Researcher: A tyrosine on one of the target's helices lies amid several side chains of our nanobody. The target is a corrinoid adenosyltransferase from the Microgenomates group, possibly just one domain of it.

Target sequence: MSIYTRTGDNGTTSLFGGKRVLKSDLLVETYGIIDELSSFLGLLIFYIKNKSDKKDVTAIQKDLYLIMGNLAGARTNLNPLDKRIAQFEKEIDLLENQLPPLSQFVLPQGSIVSIYAHICRTICRRAERNFVRYYNSQKSKQKNFKSILSYFNRLSDYLYIKARQYNKNKKEEMRV

Starting nanobody: EVQLVESGGGLVQAGGSLRLSCVASGITIGDRLIAWYRQPPGNERDWVATIILGNTYYADSVKGRFTVSRDNAKNTLYLQMNSLEPEDTATYYCWDNRSRIWGQGTLVTVSS

Backbone model:
Amino acid sequence: MSIYTRTGDNGTTSLFGGKRVLKSDLLVETYGIIDELSSFLGLLIFYIKNKSDKKDVTAIQKDLYLIMGNLAGARTNLNPLDKRIAQFEKEIDLLENQLPPLSQFVLPQGSIVSIYAHICRTICRRAERNFVRYYNSQKSKQKNFKSILSYFNRLSDYLYIKARQYNKNKKEEMRV
Amino acid sequence: EVQLVESGGGLVQAGGSLRLSCVASGITIGDRLIAWYRQPPGNERDWVATIILGNTYYADSVKGRFTVSRDNAKNTLYLQMNSLEPEDTATYYCWDNRSRIWGQGTLVTVSS
Repeated sequence: MSIYTRTGDNGTTSLFGGKRVLKSDLLVETYGIIDELSSFLGLLIFYIKNKSDKKDVTAIQKDLYLIMGNLAGARTNLNPLDKRIAQFEKEIDLLENQLPPLSQFVLPQGSIVSIYAHICRTICRRAERNFVRYYNSQKSKQKNFKSILSYFNRLSDYLYIKARQYNKNKKEEMRV
Repeated sequence: EVQLVESGGGLVQAGGSLRLSCVASGITIGDRLIAWYRQPPGNERDWVATIILGNTYYADSVKGRFTVSRDNAKNTLYLQMNSLEPEDTATYYCWDNRSRIWGQGTLVTVSS
């Protein structure tokens, strides 16, 4: 047995797989992932039929634009993020009352719109992880960065519950 | 060694135009976050514009008047400044986020 497997397979998790990442690289990486998320939200919008949902996802893209501008150095007003977070929480609570309770993970299968919502969810979680690394690398933790952290966290939950909603037939969800 | 060299500053009448250049050496500007800042006389540096991954961002005070562009073959960042106002008088700096290196600056003076 190679000694190499001991160092890599103890079940320990390192952020970037043991690689060190420069602070400036964390910013640019996070920016790029947010840009990717917005692009896939555009694809999700293409498959959404409900007009209200298209409007809501478009609003998310506008929120992401504000965050990207802030990371790029613009003095953007991020106050709308707190209102959006509250809107996500309200929608999640409503949908949780309408959907079967879960005690296990749902496999990301089903309708095409649900599949794309899940893809957007996973990209959102990757953006959150990278933003956390960037945020933690800052000597002075800016107040608006906490709103951005909360935004990504809640957005991933929102996309999850929407993916469940988009599987119109309960039998299209595969549970583990 | 990383260096950023700004040029193209000068004296211009209000309503005029200038194009600033930032020539980079020791780095390739392609995928980097590169920004323009300005320091008005007696004041702190203010953010003007950024280019990152093909996207550009502008301070509200310069939107519609200033344009950032990049020529990767020349490893050069540009700031096209149109409809200049006396309030645009400042030393303009190019900044590379990754290296944290500033250029030496180029003075722009806008007379009324």

How do they meet?

Modeller: Every structure and every verdict on binding here is computed, and none is measured. Numbering runs straight along each chain, with no antibody scheme. That tyrosine is the target's Y31. The binder's CDR2 surrounds it: I52 and L53 lie against it and V28, while N55 and Y57 hydrogen-bond to it. Nearby, the binder's T50 and framework W47 meet the target's stretch from A72 to A74. L33 in CDR1 rests on the target's L27, and R98 in CDR3 forms a salt bridge with the target's D25. Each round changes the best binder so far, the incumbent, and is judged against it.

Researcher: What does N55I do in CDR2?

Modeller: It scores below the starting design. The asparagine hydrogen-bonds to the target's Y31, which an isoleucine side chain cannot do. The variant has no reliable pose, though, so the lost bond cannot be singled out as the cause.

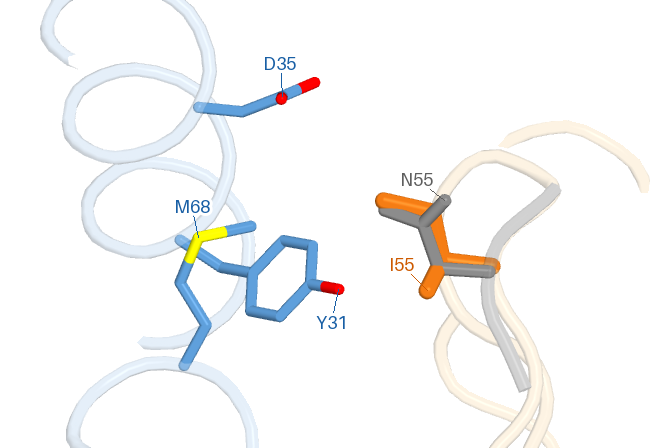
N55I beside the target's Y31, D35 and M68, with the old side chain gray, the new one orange and target residues blue. Here and below, any dashes link polar atoms that lie close in one sampled model; a bond that most other predictions lack is treated as absent in the text.

Researcher: And N97D, in CDR3?

Modeller: Predicted affinity is about unchanged, so the starting design stays. The asparagine only grazes the target's L27, and the similarly sized aspartate grazes S24 and L27. Neither seems to engage the surface enough to matter.

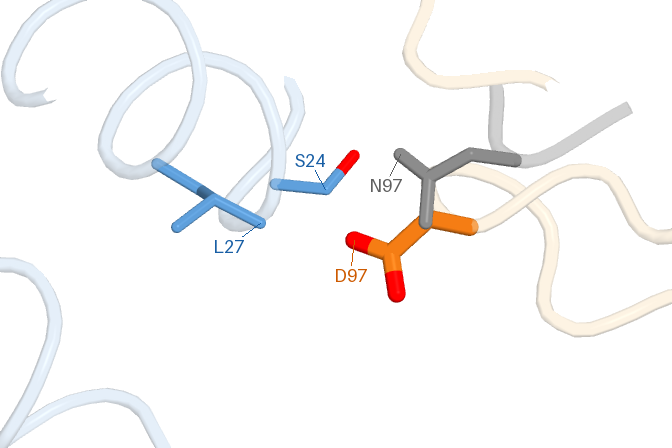
N97D with the target's S24 and L27.

Researcher: How does I52M fare in CDR2?

Modeller: The calculation strongly disfavors it. Isoleucine sits against the target's V28 and Y31, whereas the methionine variant cannot be placed with confidence. Both residues are hydrophobic, so I infer that the compact, branched shape matters here.

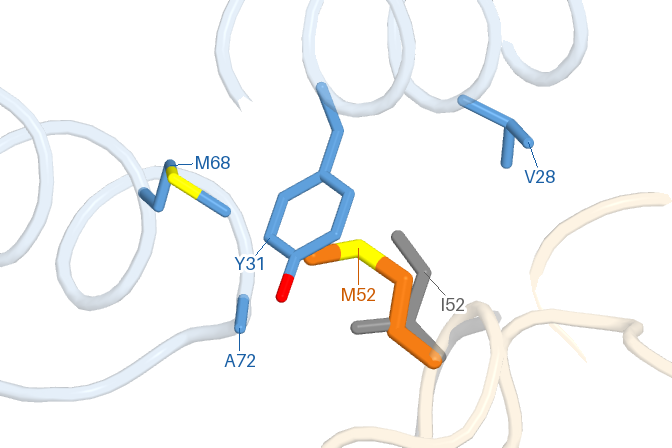
I52M, with the variant laid onto the earlier design's pose, near the target's V28, Y31, M68 and A72.

Researcher: What about N97H?

Modeller: It scores above the starting design and becomes the incumbent. Where asparagine hardly reaches the target's L27, histidine packs against it and hydrogen-bonds to D25. The binder's neighboring R98 also gains packing against D25. The imidazole ring offers both a flat face and a hydrogen-bond donor, which plausibly suits a spot where a leucine lies beside a carboxylate.

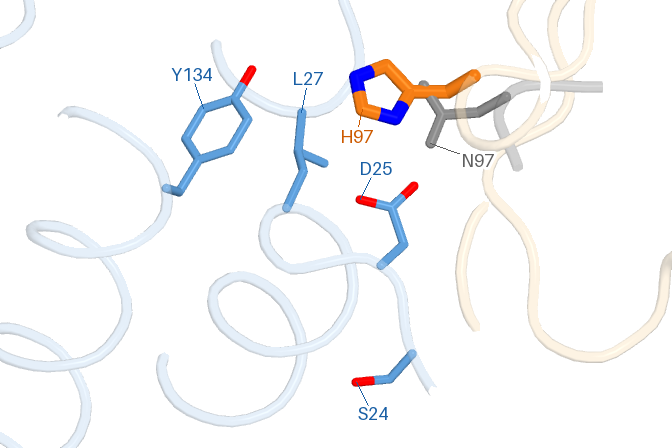
N97H among the target's S24, D25, L27 and Y134.

Researcher: Suppose CDR1 takes L33E.

Modeller: Predicted affinity is much lower. Leucine rests on the target's L27, but glutamate lies against A72 instead, and the binder's H97 loses its hydrogen bond to D25. A carboxylate is costly to shield from water, so it probably suits this nonpolar patch poorly.

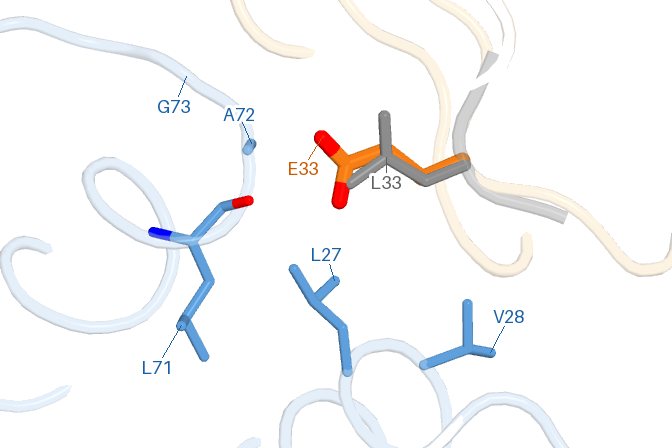
L33E near the target's L27, V28 and A72.

Researcher: What comes of D31E, in the same binder loop?

Modeller: By the score it is inferior to the incumbent. The change adds a methylene and keeps the charge, and both side chains merely brush the target's V28. The contacts don't explain the drop.

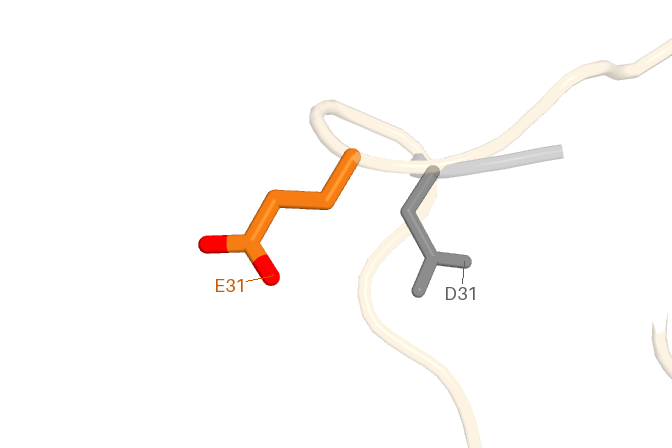
D31E on the binder, with no target residue close enough to be drawn.

Researcher: How does R98E in CDR3 compare?

Modeller: It scores about level with the incumbent, which stays. In the incumbent, arginine hydrogen-bonds to the target's backbone at L22 and K23 and packs against D25. Glutamate keeps the packing, gives up those bonds and brings its negative charge close to that of D25. That sounds costly, so the even result suggests the arginine's bonds contribute little.

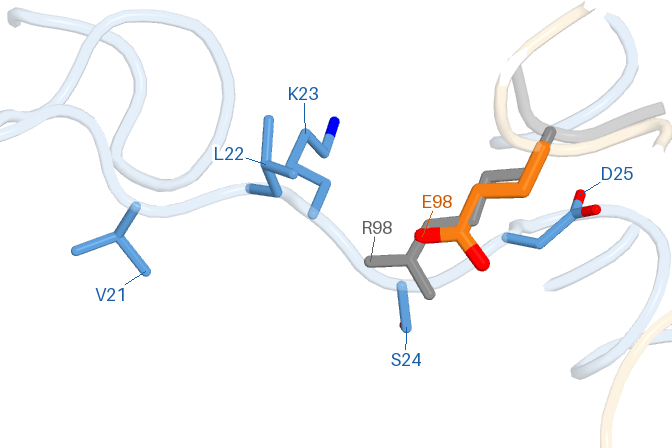
R98E beside the target's L22, K23 and D25.

Researcher: And L33I?

Modeller: That one falls far below the incumbent in score. Leucine's contact with the target's L27 gives way to a complex with no dependable pose. Isoleucine has the same atoms but branches nearer the backbone, which may crowd the loop or spoil its reach.

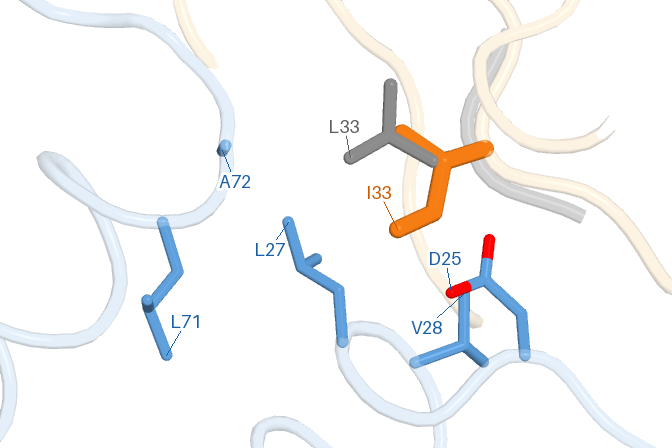
L33I, with the variant laid onto the earlier design's pose, near the target's L27, V28 and A72.

Researcher: What happens with L33M?

Modeller: The calculation favors it, and it joins H97 in the incumbent. Methionine keeps leucine's contact with the target's L27 and also reaches A72. Its longer, flexible, nonpolar chain apparently bridges the two without bringing a charge into the patch.

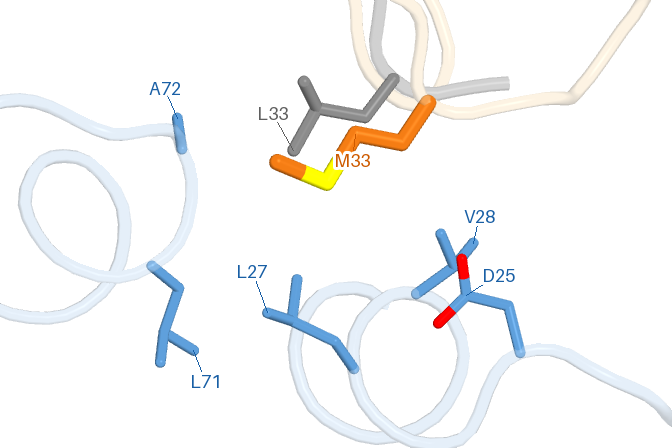
L33M with the target's L27, V28, L71 and A72.

Researcher: Where does Y57W in CDR2 land?

Modeller: Predicted affinity is higher, so W57 is carried forward too. Both residues hydrogen-bond to the target's Y31 and pack against Y31, Y65, M68, G69 and A72. With the partners unchanged, the contacts alone don't account for the gain. The larger indole may cover this surface more fully, since glycine and alanine leave room for a ring to lie close to the helix.

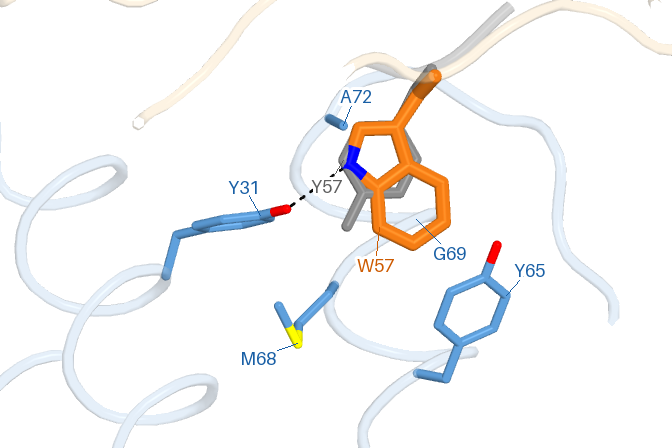
Y57W against the target's Y31, Y65, M68, G69 and A72.

Researcher: What is the verdict on M33S?

Modeller: It is disfavored by the calculation. Methionine lies against the target's L27 and A72, while little serine only skims D25, L27 and V28. Elsewhere, the binder's L53 loses its packing on the target's Y31, and H97 loses both its bond to D25 and its packing there. A substantial nonpolar side chain at 33 may therefore help seat the other loops.

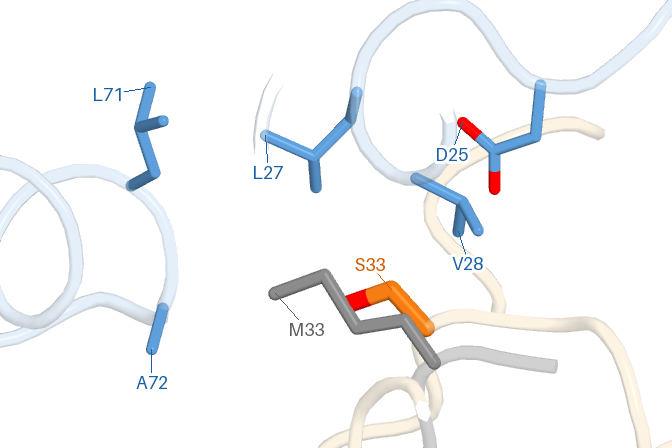
M33S near the target's D25, L27, V28 and A72.

Researcher: How does I52L do?

Modeller: It is far inferior by the score. Isoleucine fits against the target's V28 and Y31, but leucine yields no trustworthy pose. Their size and hydrophobicity are nearly identical, so the position of the branch is the likely issue.

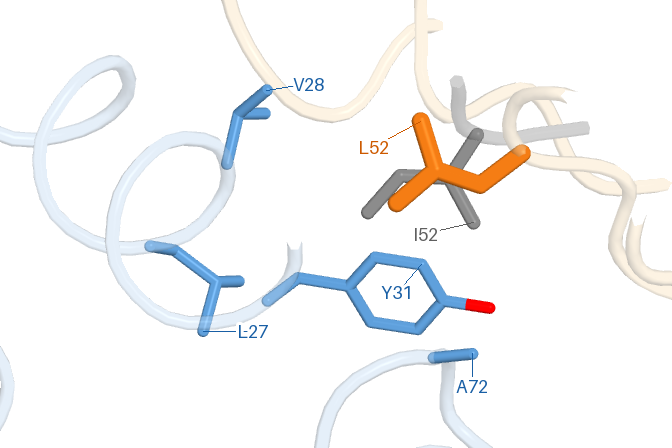
I52L with the target's L27, V28, Y31 and A72.

Researcher: And I52W?

Modeller: Predicted affinity is again much lower, and the placement is too uncertain to describe new contacts. An indole may be too bulky for the space isoleucine occupies by the target's V28 and Y31. Bulk cannot explain the leucine result, however, so shape remains the broader inference.

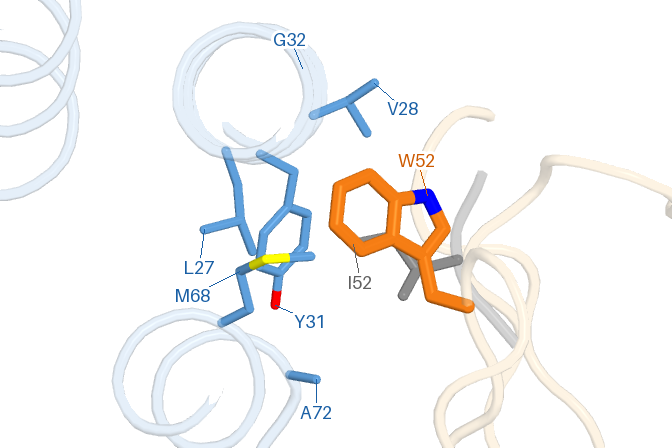
I52W among the target's V28, Y31, G32, M68 and A72.

Researcher: What does N55V give?

Modeller: The calculation finds little difference, and the incumbent keeps N55. Valine gives up the hydrogen bond to the target's Y31 and makes only glancing contact with it. That bond thus looks dispensable, at least in this design. Isoleucine's earlier drop might reflect its extra bulk, but that change was made in the starting design, so the comparison is imperfect.

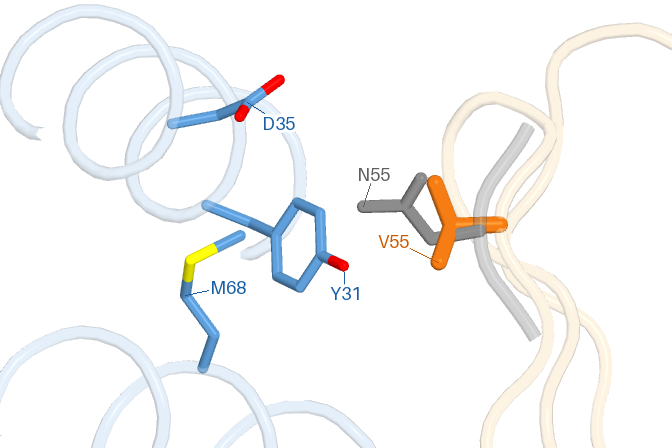
N55V beside the target's Y31, D35 and M68.

Researcher: How about R98D?

Modeller: It scores below the incumbent. In the current design, arginine simply packs against the target's D25. Aspartate does too, while placing like charges close together. Repulsion may contribute, but glutamate had the same charge and came out even in an earlier design. Perhaps the shorter aspartate has less freedom to turn away.

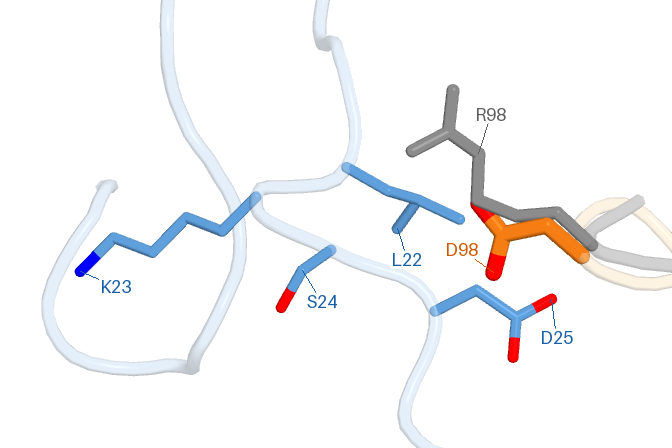
R98D near the target's L22, K23, S24 and D25.

Researcher: What follows from I52N?

Modeller: The calculation disfavors it heavily. Isoleucine's packing against the target's V28 and Y31 is gone, asparagine makes no consistent contact with the target, and the binder adopts a different pose. A polar amide presumably cannot replace the close nonpolar fit that helps position CDR2.

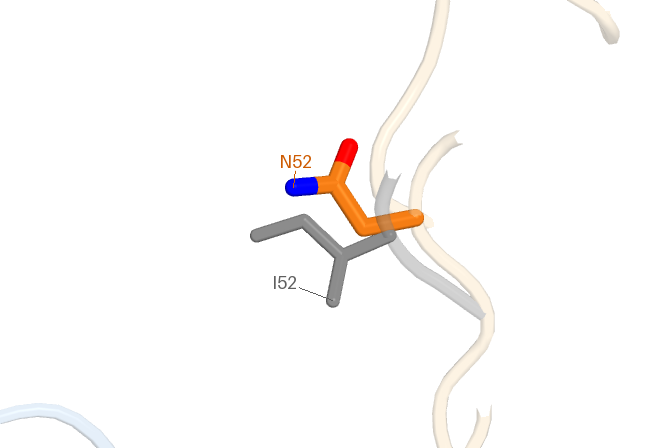
I52N, with the old binder laid onto the new pose and no target residue close enough to be drawn.

Researcher: Which design comes out best overall?

Modeller: The one carrying L33M/Y57W/N97H. It scores far above the starting design, and its interface is predicted with confidence.

Final nanobody: EVQLVESGGGLVQAGGSLRLSCVASGITIGDRMIAWYRQPPGNERDWVATIILGNTWYADSVKGRFTVSRDNAKNTLYLQMNSLEPEDTATYYCWDHRSRIWGQGTLVTVSS

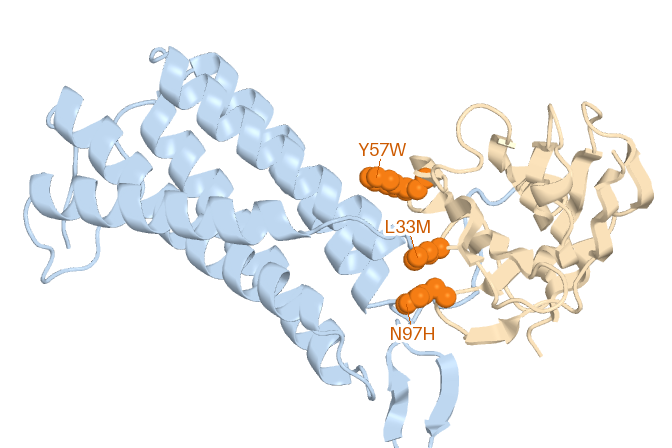
The whole final complex, with the target pale blue, the binder pale orange and the side chains that differ from the start as orange spheres.

Researcher: So what does this target want from a binder?

Modeller: The predictions favor closely fitted nonpolar side chains over the target's L27, V28, Y31 and A72, supported by hydrogen bonds. On the binder, they favor isoleucine at 52 against V28 and Y31, and tryptophan at 57 across the surface from Y31 to Y65, M68, G69 and A72. At 33 they favor methionine, long and uncharged enough to span L27 and A72. At 97 they favor histidine, which can rest on L27 while bonding to D25.

The binder's W47 and T50 both hydrogen-bond to the target's A72 backbone in the final model, and L53 lies against V28 and Y31, but alternatives at those positions are untested. Positions 55 and 98 look more forgiving, accepting valine and glutamate respectively with no computed gain.

The predictions argue most strongly against replacing the binder's I52, even with leucine, and against glutamate or isoleucine at 33. They also disfavor serine at 33, glutamate at 31, isoleucine at 55 and aspartate at 98. Across the nonpolar core of this site, they favor matching the shape of a side chain as carefully as its chemistry.